# An antibody Fv against a Persicobacter ACT domain-containing protein

The starting design is a 224-residue antibody Fv that sits across a mostly helical face of an ACT domain-containing protein from Persicobacter. All structures and binding effects described here are model predictions, and none is an experimental finding.

Target sequence: MEKQFWITLFTDEGDNTLKSITDTFLSQEINIQQMSAKESLIPSLMQYDILVNLNPSAIKALQKGLSKLNTVHKALSYEPKEKSSSNTREKIKVALKAVVRKKQMIPMLSAS

Starting design: VH: EVQLVESGGGLVQPGGSLRLSCAASGLTFSKYDMRWVRQAPGKGLEWVSLIDLDGKIYYADSVKGRFIISRHNSKNILYLQMNSLRAEDTAVYFCARSTIIRNAIVWGQGTAVTVSA VL: DIQLTQSPSFLSASVGDRVTITCRASQGISHFLAWYQQKPGRAPKLLIYAADNLESGVPSRFSGSGSGTVFTLTISSLQPEDFATYYCQQSYSDPLTFGQGTKLEIK

Numbering runs sequentially along each chain and follows no antibody scheme. Binder residues are marked VH or VL.

CDR-H3 lies in the middle of the site, with VH Ile100 against target Thr24, Gln28, Gly65 and Leu66, VH Ile101 against target Ala61, and VH Arg102 near the like charge of target Lys68. CDR-H1 rests on target Asp23 and Ser27, while CDR-H2 reaches target Leu69 and Asn70. VL Phe32 covers target Lys60, Ala61 and Lys64, and CDR-L2 makes hydrogen bonds to target Asn55 and Ser57.

Each design is built on and compared with the best one so far, which I call the template.

## The heavy-chain rim

Scoring VH Tyr32Gln + VL Leu96Asn suggests better binding to the target. VH Tyr32 lies against target Ser27, which the slimmer glutamine only grazes, and VL position 96 has no lasting target contact as either residue. The gains appear in CDR-H3: VH Ile100 and Ile101 both reach target Leu62, VH Ile101 also meets target Ile30, and VH Arg102 is no longer close to target Lys68. The loop seems to settle into a more hydrophobic seat with less repulsion, though we cannot say which change allows it. This design becomes the template.

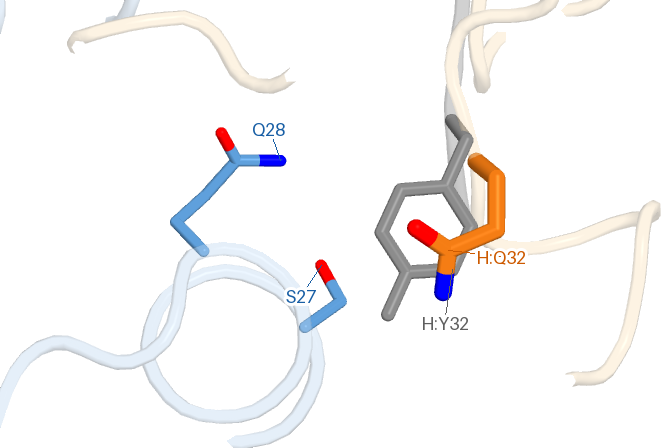
VH Tyr32Gln beside target Ser27 and Gln28, with the old side chain gray, the new one orange and the target's residues blue. Each close-up shows one of several predicted models, with close polar atoms joined by dashes; the text goes by what most predictions agree on, which may be fewer bonds.

For this binder, VH Leu53Phe + VH Arg102Lys is predicted to be roughly binding-neutral. VH Leu53 rests on target Leu69, whereas the phenylalanine only brushes target Ser27, Gln28 and Leu69. VH Arg102 forms a salt bridge with target Glu29 in the template, and the lysine finds no stable partner. Meanwhile VL Tyr92 comes against target Lys64. Either the lost contacts matter little or the new one offsets them, and the template stays.

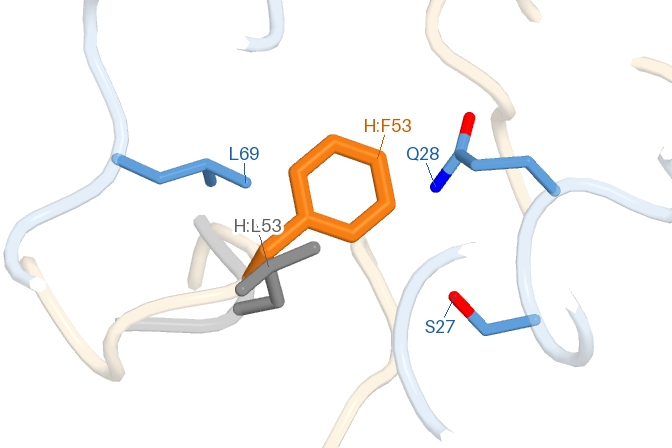
VH Leu53Phe with target Ser27, Gln28 and Leu69.

## CDR-H3 and the neighboring light-chain loops

After VH Arg97Asn + VL Phe32Trp, the binder is expected to hold the target far more loosely than the template does. VH Arg97 donates a hydrogen bond to the backbone of target Ser27 and pairs with target Glu29, while VL Phe32 lies over target Lys60, Ala61 and Lys64. The variant cannot be placed reliably, so there are no new contacts to read. Asparagine lacks arginine's reach and charge, and tryptophan may crowd the helix; either could be responsible.

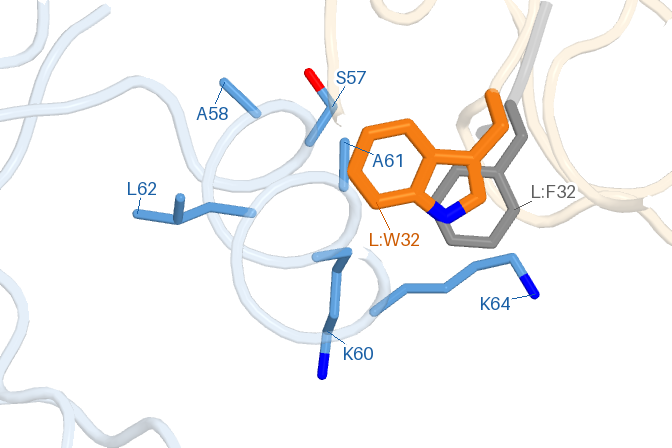
VL Phe32Trp, overlaid on the template's pose, with target Lys60, Ala61, Lys64 and their neighbors.

Against the target, VH Ile100Thr makes for a much worse binder in the model. The isoleucine fits against target Gln28, Leu62 and Gly65, and its backbone hydrogen-bonds to that same glutamine. With threonine, no convincing complex emerges. Threonine keeps the β-branch but is smaller and polar, so I infer that the nonpolar bulk is what counts. Glycine has no side chain, and the helix surface at target Gly65 probably needs covering by the binder.

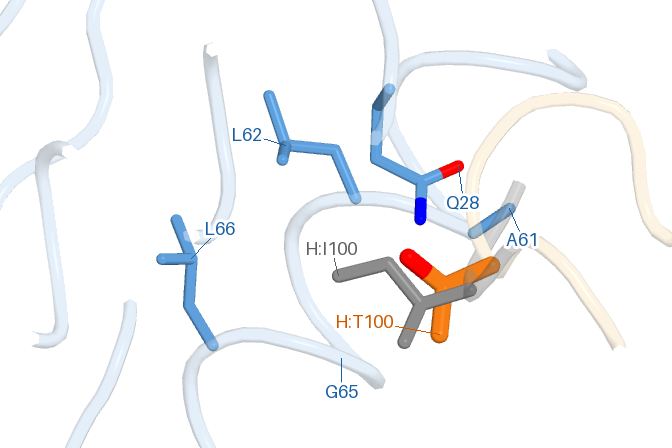
VH Ile100Thr among target Gln28, Ala61, Leu62, Gly65 and Leu66.

Scoring VL Ala50Glu + VL Asn53Ile points to much poorer binding. In the template, VL Ala50 touches target Ser57 and hydrogen-bonds to it through the backbone, and VL Asn53 bonds to target Asn55 and Ser57. The variant's position on the target is left uncertain. Glutamate puts a long, charged group where a methyl sat, and isoleucine cannot make side-chain hydrogen bonds. Both are plausible liabilities, and this design does not separate them.

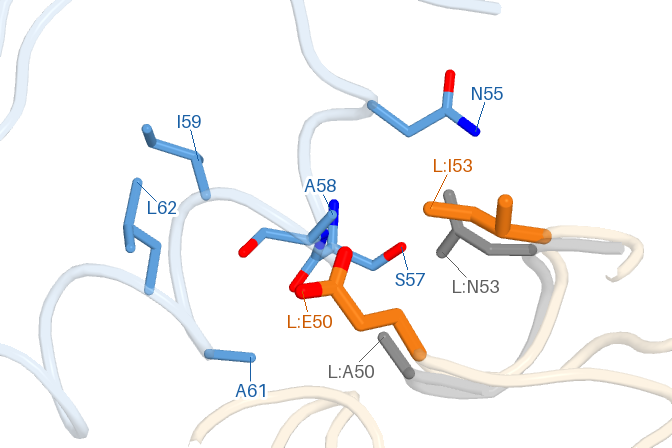
VL Ala50Glu + VL Asn53Ile, overlaid on the template's pose, near target Asn55, Ser57 and Ala58.

For this binder, VH Ile101Pro + VL His31Trp is predicted to hinder binding severely. VH Ile101 occupies a hydrophobic patch formed by target Ile30, Leu54 and Leu62, and VL His31 leans on target Ser57. The model finds no dependable arrangement for the variant. Proline shortens the side chain and constrains the loop backbone, while tryptophan demands more room than histidine, so the cost could come from either chain.

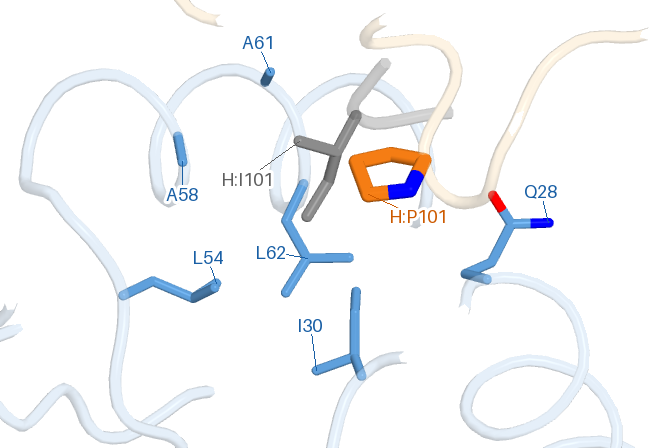
VH Ile101Pro, overlaid on the template's pose, with target Ile30, Leu54, Leu62 and their neighbors.

After VH Ile100Thr + VL Phe32Ala, the modelled hold on the target is far looser than the template's, and the binding position is again unresolved. Threonine weakens the nonpolar cover over target Leu62 and Gly65, and alanine removes the ring that spans target Lys60, Ala61 and Lys64. Since VH Ile100Thr is already very damaging alone, we learn little about VL Phe32 itself.

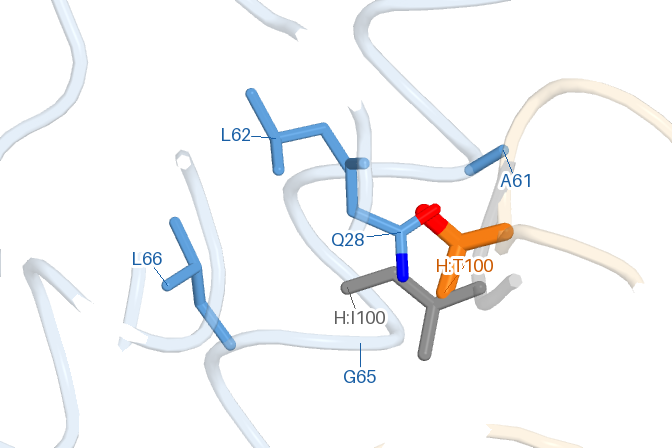
VH Ile100Thr, from the design that also carries VL Phe32Ala, with target Gln28, Leu62 and Gly65.

Against the target, VH Ile101Ser is expected to make a much worse binder. Serine gives up the contacts with target Ile30, Leu54 and Leu62, and instead touches target Ala61 and hydrogen-bonds to its backbone. The rest of the loop shifts too. VH Thr99 leaves target Gln28, and VH Arg102 loses target Glu29 and sits near target Lys68 again. A new hydrogen bond is apparently poor compensation for vacating the hydrophobic patch, and the isoleucine may also hold its neighbors in register.

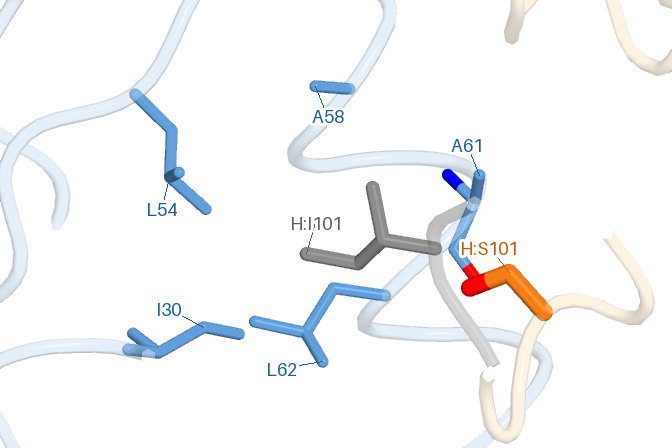
VH Ile101Ser with target Ile30, Leu54, Ala58, Ala61 and Leu62.

Scoring VH Arg97Ser suggests far poorer binding, with no trustworthy placement of the Fv. Serine is too short to replace the arginine's hydrogen bond to the backbone of target Ser27, and it has no charge to offer target Glu29. This single change indicates that the long, basic side chain matters. Its loss could also be enough to explain the earlier design containing VH Arg97Asn, which leaves VL Phe32Trp unjudged.

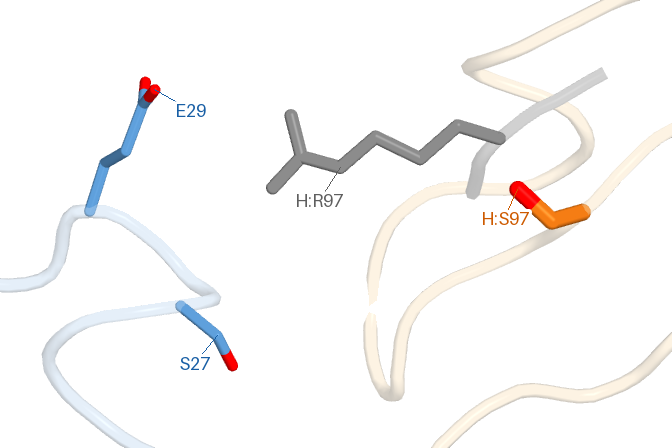
VH Arg97Ser with target Ser27 and Glu29.

For this binder, VH Ile101Phe is computed to hinder binding strongly. Phenylalanine is amply hydrophobic, yet the model cannot settle on a complex. The likely reason is that a broad, rigid ring does not fit where isoleucine nestles among target Ile30, Leu54 and Leu62. Taken with the serine result, this suggests that the patch selects for size and shape as well as nonpolar character.

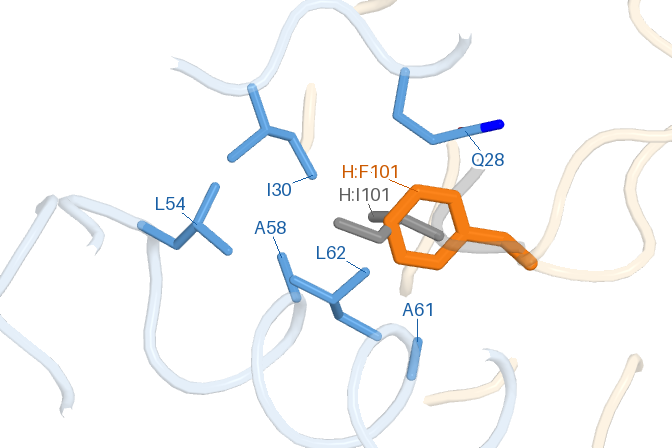
VH Ile101Phe with target Ile30, Leu54, Leu62 and their neighbors.

## The edges of the footprint

After VL Asn53Ser, the binder is predicted to hold on about as tightly as the template does. Serine keeps the hydrogen bond to target Asn55 but drops the one to target Ser57. Elsewhere, VL Ala50 gains contact with target Ala58, and VH Lys56 loses its bond to target Asn70. A small, neutral polar residue seems sufficient here, but it brings no clear advantage and the template keeps its asparagine.

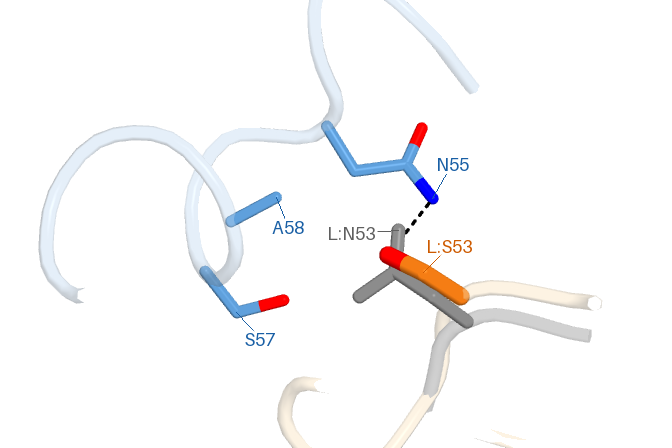
VL Asn53Ser with target Asn55, Ser57 and Ala58.

Against the target, VH Lys56Arg + VL Ile29Val makes for a better binder in the prediction. The arginine bonds to the same partners as the lysine, target Asn70 and the backbone of target Lys68. VL position 29 makes no persistent target contact before or after, though VL Tyr92 now lies against target Lys64. The guanidinium might offer better hydrogen-bond geometry, or the valine might let the light-chain loops adjust, but the contacts do not decide it. Both changes pass into the new template.

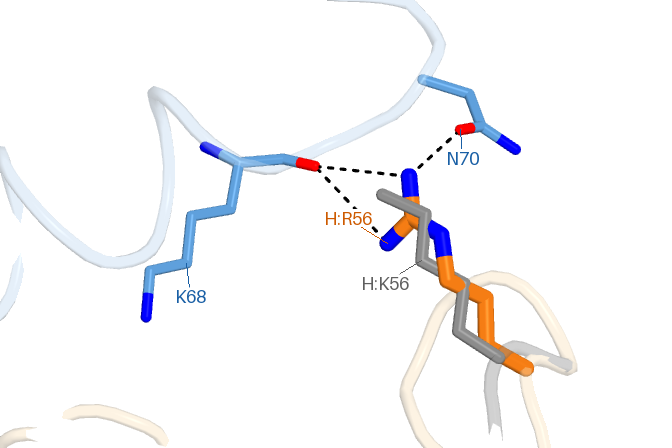
VH Lys56Arg with target Lys68 and Asn70.

Scoring VL Pro95Leu suggests essentially unchanged binding. Neither residue engages the target directly. The adjacent VL Asp94 does gain a salt bridge with target Lys68, perhaps because CDR-L3 is freer without the proline. An exposed ion pair competes with water and often yields little, which may be the case here. The change is not kept.

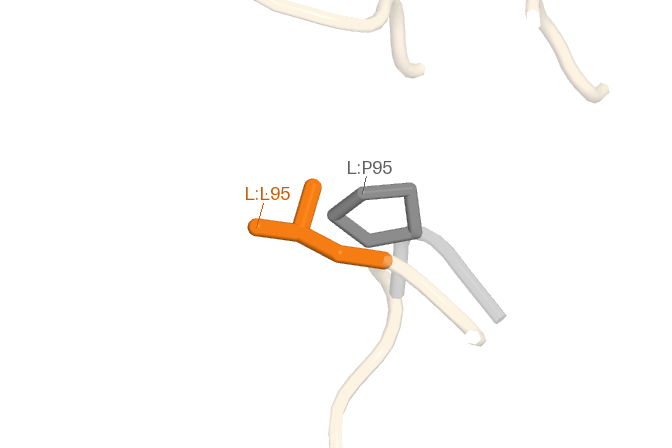
VL Pro95Leu, with no target residue close enough to be drawn.

For this binder, VH Arg102Pro + VL Asn53Gly is expected to hinder binding greatly. The proline loses the salt bridge to target Glu29, and the glycine loses the bonds to target Asn55 and Ser57. The losses spread: VH Arg97 also parts from target Glu29, VH Ile101 from target Leu62, and VL His31 from target Ser57. The earlier design with VH Lys102 gave up the salt bridge at that position with no net cost, so I suspect a distorted CDR-H3, a loosened CDR-L2, or both.

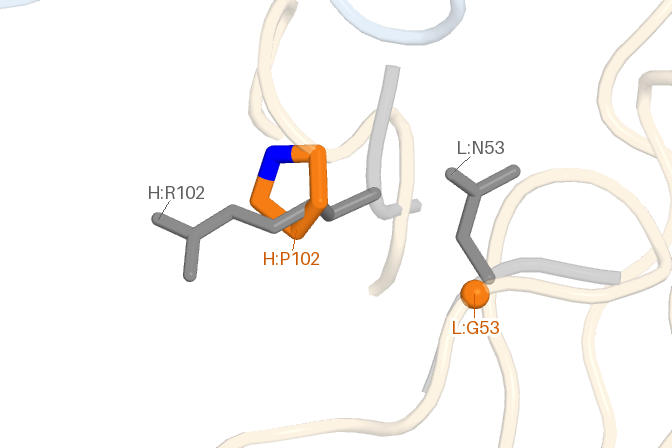
VH Arg102Pro + VL Asn53Gly, with the template overlaid on the variant's pose and no target residue close enough to be drawn.

## The surface around target Ser57 and Ala58

After VL Ala50Val, the binder is modelled as holding the target more tightly than the template does. Valine keeps the contact with target Ser57 and extends to target Ala58. The backbone hydrogen bond from VL position 50 to target Ser57 disappears, as do those from VL Asp52 and Asn53. A snug nonpolar fit against this helix therefore appears to be worth more than the polar bonds it displaces. This design becomes the template.

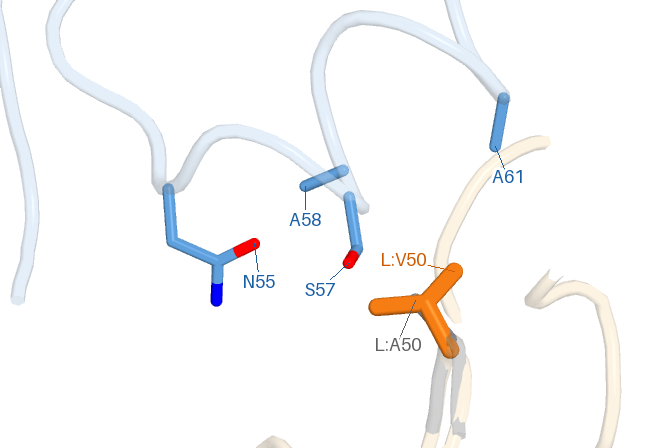
VL Ala50Val with target Asn55, Ser57, Ala58 and Ala61.

Against the target, VH Ile101Leu makes for a worse predicted binder. In this template, the isoleucine touches target Ile30, Leu54, Ala58 and Leu62. Leucine keeps the latter two but trades the others for target Ala61 and a backbone hydrogen bond to target Gln28. VH Ile100 gains target Leu66, VH Arg102 bonds to the backbone of target Gln28, and VL Asp52 recovers target Ser57. However, VH Lys31 loses its bonds to target Ser20 and Ser27, and VH Asp54 leaves target Leu69. Leucine is milder than serine or phenylalanine, but moving the branch point seems enough to spoil the fit, so isoleucine stays.

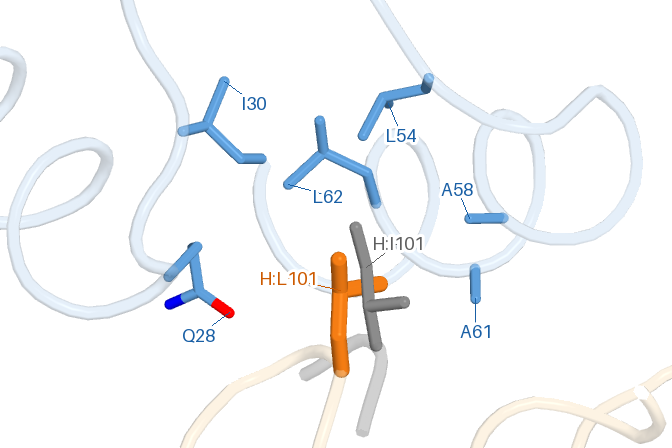
VH Ile101Leu with target Ile30, Leu54, Ala58, Ala61 and Leu62.

Scoring VL Asn53Asp suggests much poorer binding, and the model no longer places the Fv with any assurance. The asparagine hydrogen-bonds to target Asn55. Aspartate has nearly the same shape, but it cannot donate a side-chain hydrogen bond and it adds a negative charge next to VL Asp52. Since serine was tolerated on an earlier template, the position probably wants a neutral group that can act as a donor.

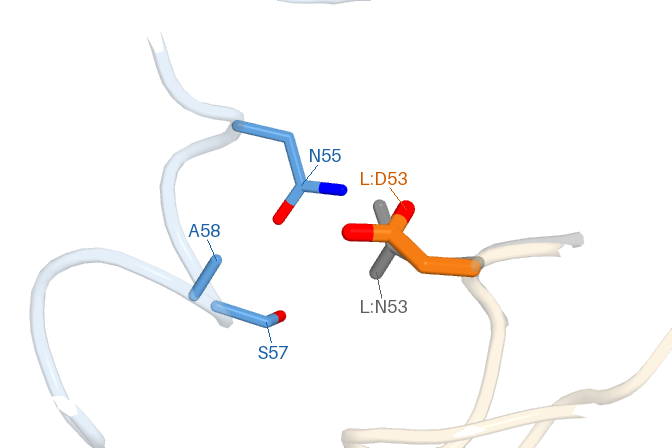
VL Asn53Asp, overlaid on the template's pose, with target Asn55, Ser57 and Ala58.

## What the target wants

The best design overall carries VH Tyr32Gln + VH Lys56Arg + VL Ile29Val + VL Ala50Val + VL Leu96Asn. It is predicted to bind far better than the starting design, although confidence in its modelled interface is only moderate.

Final design: VH: EVQLVESGGGLVQPGGSLRLSCAASGLTFSKQDMRWVRQAPGKGLEWVSLIDLDGRIYYADSVKGRFIISRHNSKNILYLQMNSLRAEDTAVYFCARSTIIRNAIVWGQGTAVTVSA VL: DIQLTQSPSFLSASVGDRVTITCRASQGVSHFLAWYQQKPGRAPKLLIYVADNLESGVPSRFSGSGSGTVFTLTISSLQPEDFATYYCQQSYSDPNTFGQGTKLEIK

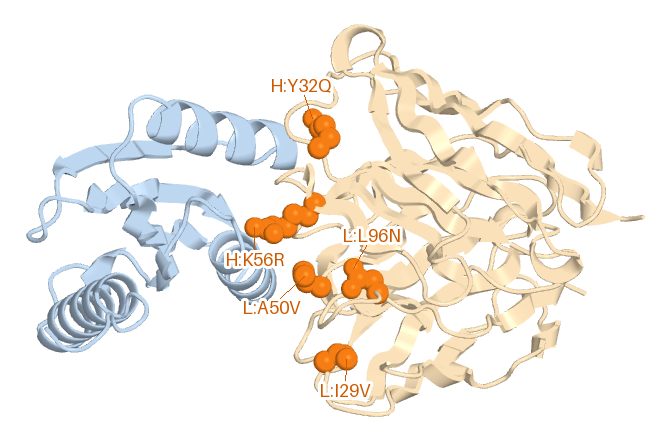
The whole final complex, with the target pale blue, the binder pale orange and the side chains that differ from the start as orange spheres.

The predictions favor an interface anchored by CDR-H3. Isoleucine suits VH position 100, against target Gln28, Leu62 and Gly65, and VH position 101, against target Ile30, Leu54, Ala58 and Leu62. Beside them, VH Arg97 supplies the reach and charge to engage target Glu29 and the backbone of target Ser27.

On the light-chain side, the predictions favor a compact hydrophobe, valine, at VL position 50 over target Ser57 and Ala58, and asparagine or serine at VL position 53 facing target Asn55. VL Phe32 over target Lys60, Ala61 and Lys64 is reasonable to retain, though it is never changed alone. VH Gln32 with VL Asn96, and VH Arg56 with VL Val29, are supported only as pairs.

The predictions argue against a small polar residue at VH position 100 or 101, a ring or even leucine at VH position 101, a short neutral side chain at VH position 97, and aspartate at VL position 53. Proline at VH position 101 or 102 and glutamate at VL position 50 are also suspect, though each appears only alongside another change.